The target is the ribonuclease P protein component from the Bacteroidota/Chlorobiota group.

Target sequence: MNITPITGFGVFRSVLQNGIRTTVGPVGLTVCIAPGPTDSIRIGVGIGKRFARRATARSRMRRLLRESVRMLLPVYEEVLLKIRVDAIVILWKSNLNRAADIRLQDVFPCVKAAFDVSMQRLSRHADPQNV

Starting binder: DEEKLFKKIAKFGIKKAKKLGLKFKLEEFEFVKFSDNTYYFKSKSKKSLSLSDDFIVARIDGDYVWVFLQNKKGKSVFVGFPIEELKKLQ

Every structure and effect on binding described here was computed, not measured.

Step 1 made F68R in the binder's fourth strand, where Phe68 lay against the target's Phe108 and Lys112. The mutation was predicted to be very harmful, and no reliable binding pose emerged. Probably arginine both gave up aromatic packing and brought a positive charge next to that lysine.

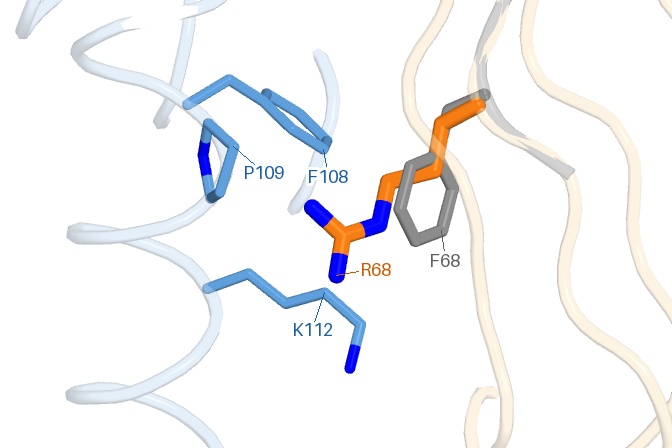
F68R laid onto the earlier pose, with the old side chain gray, the new one orange, and target Phe108, Pro109 and Lys112 blue. Only one of the repeated predictions is pictured each time, with dashes for its possible hydrogen bonds; the text counts only contacts that most of the models share.

Step 2 combined F68A with Q70D, changing that same ring and the nearby Gln70, which hydrogen-bonded to target Lys112. This pair was also predicted to be very harmful. The binder could not be placed with confidence. Aspartate might suit a lysine, so the missing ring was the likelier culprit, though neither mutation was tested alone.

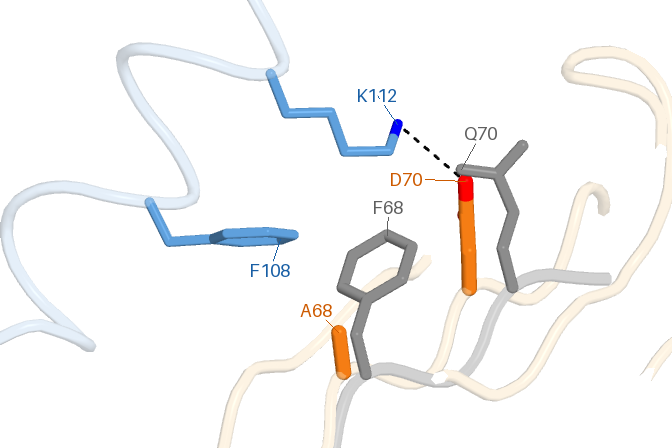
F68A and Q70D beside target Phe108 and Lys112.

Step 3 tried V32K in the first strand, where Val32 had no stable contact with the target. It was predicted to be very helpful, and the variant became the incumbent. Lys32 made no stable contact either, but binder Phe34 gained packing against target Ile3, Leu73 and Glu77, while binder Tyr40 lost its hydrogen bond to the backbone of target Met71. The benefit was presumably indirect, perhaps from better seating of the first strand.

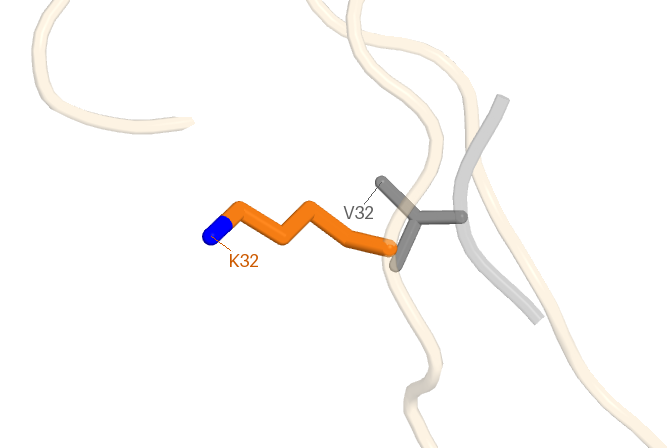
V32K, with no target residue near enough to draw.

Step 4 paired S48Y with R59K. The binder's loop residue Ser48 hydrogen-bonded to target Glu78. Arg59, in the third strand, formed a salt bridge with target Glu67 and rested against Met71 and the like-charged Arg70. The predicted effect was very harmful, with no dependable pose. Lysine keeps the charge but lacks arginine's reach and flat guanidinium group, and tyrosine is far bulkier than serine, so either could have been responsible.

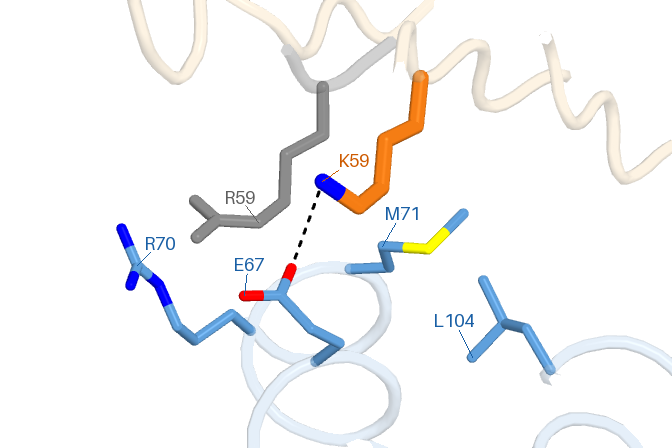
R59K among target Glu67, Arg70, Met71 and Leu104.

Step 5 changed Arg59 again with R59E and added V67Q at a fourth-strand valine that only grazed target Met71. Together they were predicted to be very harmful. The binder's placement was again uncertain. Repulsion between the new glutamate and target Glu67 was a plausible cause, though the glutamine may have contributed.

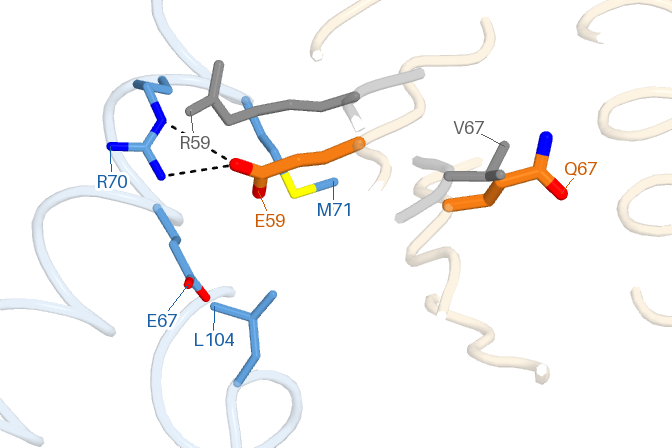
R59E and V67Q near target Glu67, Arg70, Met71 and Leu104.

Step 6 introduced F34D and V57I. Phe34 sat against target Ile3, Leu73, Pro74 and Glu77, and Val57, in the third strand, touched target Met71. The pair was predicted to be harmful. In a shifted pose, Asp34 formed a salt bridge with target Arg70, Ile57 still touched Met71, and binder Tyr40 regained its hydrogen bond. The new polar contacts may not have repaid the lost ring, but the isoleucine could also have carried the cost.

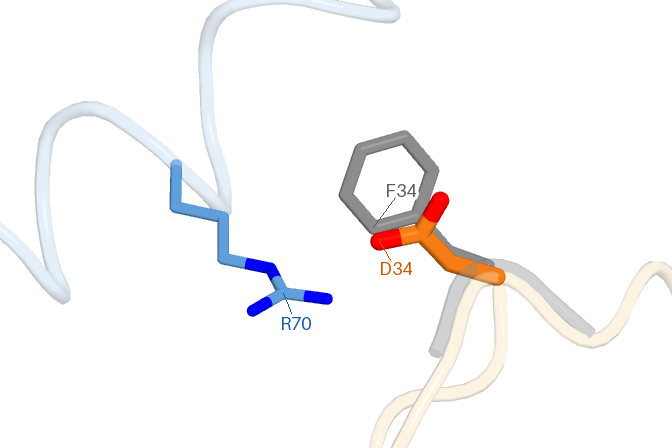
F34D beside target Arg70, with the old binder laid onto the new pose.

Step 7 made L49M and F78H. Leu49, in a loop, contacted target Pro74 and Val75, while Phe78, in the fifth strand, covered target Met71, Leu104, Gln105 and Phe108. The prediction was a very harmful change. Met49 kept the leucine's partners, but the binder moved, His78 touched target Pro109 instead of the old patch, and binder Phe34 slid onto target Arg70 and Met71. Histidine was possibly too polar for that largely hydrophobic patch.

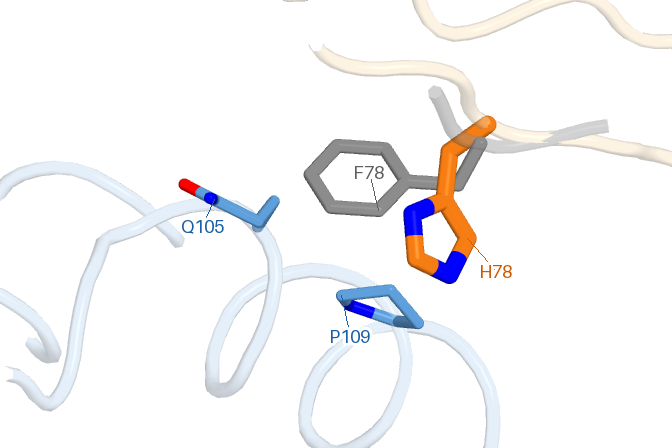
F78H near target Gln105 and Pro109, with the old binder laid onto the new pose.

Step 8 tested D53K at a loop residue with no lasting target contact. This charge reversal was predicted to be harmful. Lys53 found no steady partner, and although binder Lys42 gained a salt bridge to target Glu78, binder Leu49 came off target Pro74 and Val75, and Leu51 off Val75. The mutation seems to have disturbed the loop's hydrophobic packing.

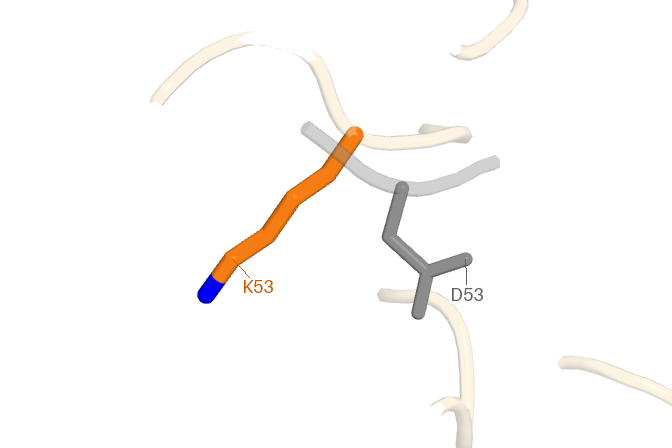
D53K, with no target residue close enough to show.

Step 9 brought V57T and R59M to the third strand, where both original residues touched target Met71 and the arginine bridged to target Glu67. They were predicted to be very harmful. Thr57 added a hydrogen bond to the Met71 backbone, and Met59 lay against target Glu67, Arg70 and Met71. The salt bridge was gone, however, which suggested that packing alone was not enough at position 59.

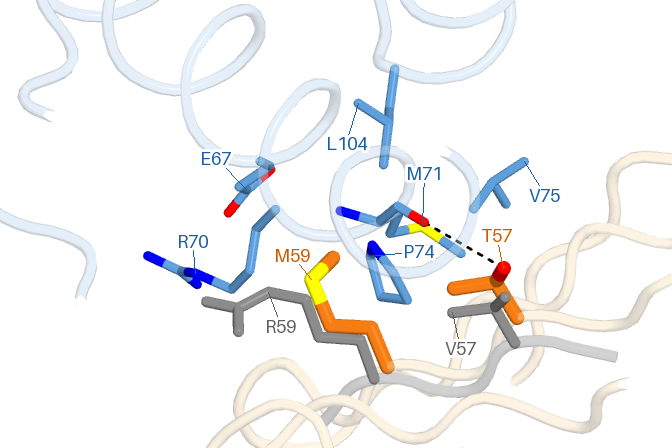
V57T and R59M facing target Glu67, Arg70, Met71, Pro74 and Val75.

Step 10 took V57I by itself, enlarging the valine that contacted target Met71. Even alone it was predicted to be harmful. Ile57 reached target Val75 as well as Met71, while binder Phe68 lost touch with Val75. The extra carbon may have crowded a snug site. This also meant that the loss in step 6 could not be pinned on F34D.

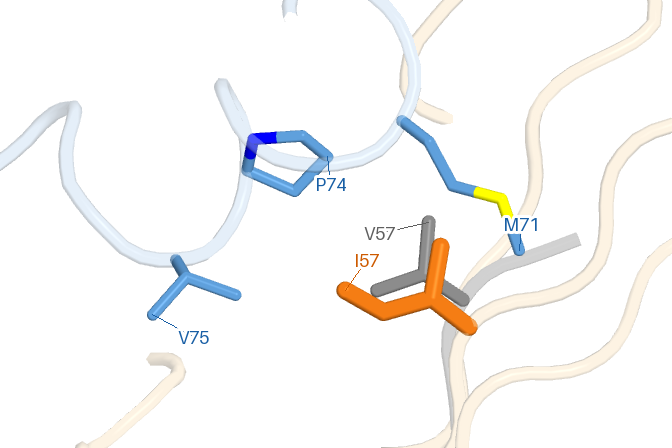
V57I against target Met71, Pro74 and Val75.

Step 11 joined R59Q, at the arginine paired with target Glu67, to F68H, at the ring that in the incumbent touched target Val75, Phe108 and Lys112. The combination came out as very harmful in the prediction. Gln59 hydrogen-bonded to the side chain and backbone of Glu67, and His68 kept Phe108 and Lys112. Neutral hydrogen bonds may have been a poor substitute for a charge pair, or histidine for a nonpolar ring.

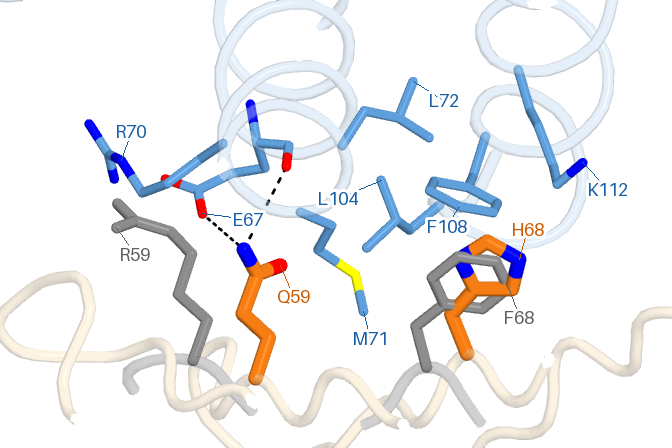
R59Q and F68H with target Glu67, Arg70, Met71, Phe108 and Lys112.

Step 12 applied F68D and F78A to the binder rings that shared target Phe108. Replacing both was predicted to be very harmful, and it left no trustworthy pose. A carboxylate and a methyl group would probably cover that hydrophobic surface poorly.

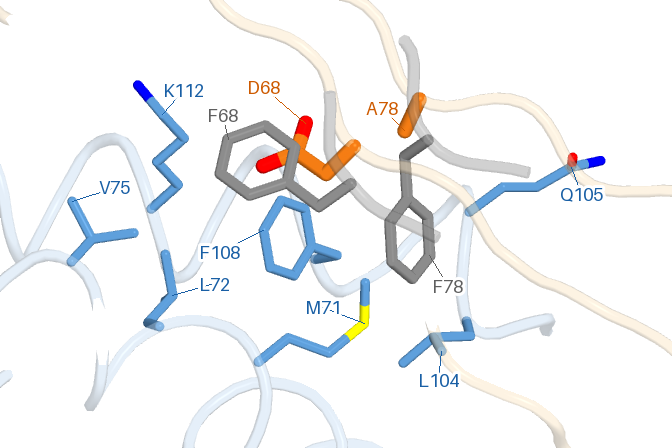
F68D and F78A around target Val75, Leu104, Gln105, Phe108 and Lys112.

Step 13 made L49F and F55E. Leu49 touched target Pro74 and Val75, and Phe55, in the third strand, also leaned on Val75. The predicted result was harmful. Phe49 lay against target Lys82 instead, while Glu55 stayed on Val75. The larger ring may not have fitted the leucine's place, and a charged side chain is generally a poor partner for valine.

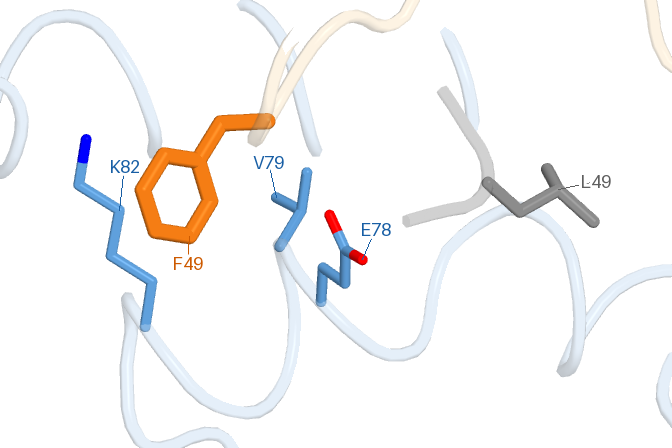
L49F near target Glu78, Val79 and Lys82, with the old binder laid onto the new pose.

Step 14 combined L49I, at the leucine on target Pro74 and Val75, with F78L, at the ring on target Met71, Leu104, Gln105 and Phe108. The pair was predicted to be helpful and joined V32K in the incumbent. Ile49 kept the same partners, and Leu78 kept all but Met71. Binder Leu51 left target Val75 and Tyr76, and binder Phe68 left Val75. These contacts did not explain the gain, and neither mutation could be credited alone, though both preserved hydrophobic character.

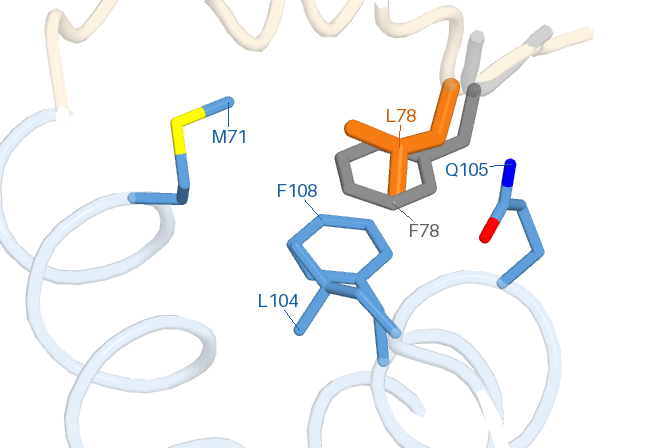
F78L against target Met71, Leu104, Gln105 and Phe108.

Step 15 put S52Y and D53K at loop positions that had no stable target contacts. The two were predicted to be very harmful. Tyr52 merely brushed target Lys112, Asp116 and Gln120, and Lys53 formed a salt bridge with target Glu78. Meanwhile binder Ser48 lost its hydrogen bond to Glu78, and Ile49 lifted off target Pro74 and Val75. As in step 8, a new charge pair apparently failed to compensate for lost loop packing.

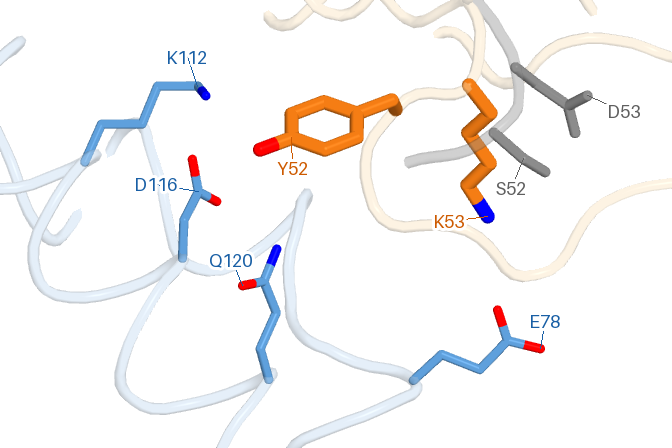
S52Y and D53K near target Glu78, Lys112, Asp116 and Gln120, with the old binder laid onto the new pose.

Step 16 tried S45K at another loop residue without a steady target partner. It was predicted to be harmless but essentially neutral, so the incumbent stayed. Lys45 did not engage the target either, which likely explained the lack of effect.

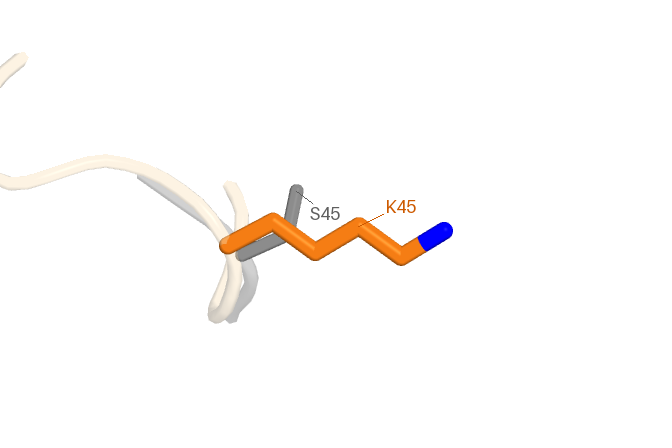
S45K, with no target residue within drawing range.

The best design carried V32K, L49I and F78L. It had a confidently modelled interface and was predicted to bind far better than the starting binder.

Final binder: DEEKLFKKIAKFGIKKAKKLGLKFKLEEFEFKKFSDNTYYFKSKSKKSISLSDDFIVARIDGDYVWVFLQNKKGKSVLVGFPIEELKKLQ

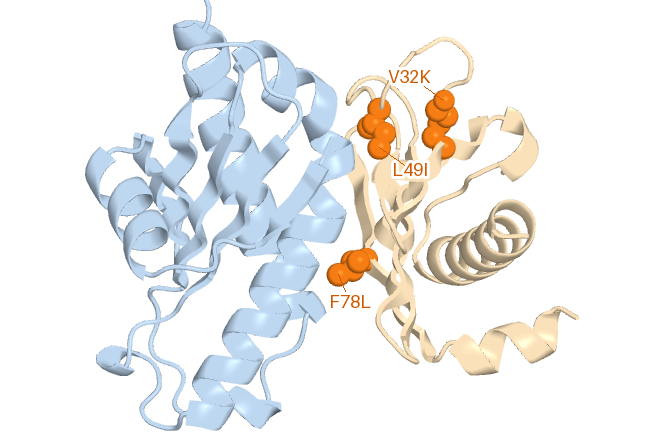
The final complex, with the target pale blue, the binder pale orange, and the V32K, L49I and F78L side chains as orange spheres.

For this target, the predictions favored a hydrophobic sheet face with polar contacts at its edges. The binder's Trp66, Phe68 and Leu78 together covered the target's Leu104, Gln105, Phe108 and Lys112, with phenylalanine preferred at 68 and leucine or phenylalanine workable at 78. Around target Met71, Pro74 and Val75, the favored design had aromatics at binder positions 34, 40 and 55, a branched aliphatic residue at 49, and valine rather than isoleucine at 57. Binder Arg59 paired with target Glu67, binder Asp61 with target Arg63, and binder Ser48 with target Glu78. Lysine was strongly favored over valine at binder position 32, despite making no steady contact.

The predictions argued against arginine at binder position 68, lysine at 53, and more generally against trading hydrophobic packing for new charge pairs. Every variant that replaced Arg59 or put a polar residue at a hydrophobic contact fared worse, although most carried a second mutation that could have shared the blame.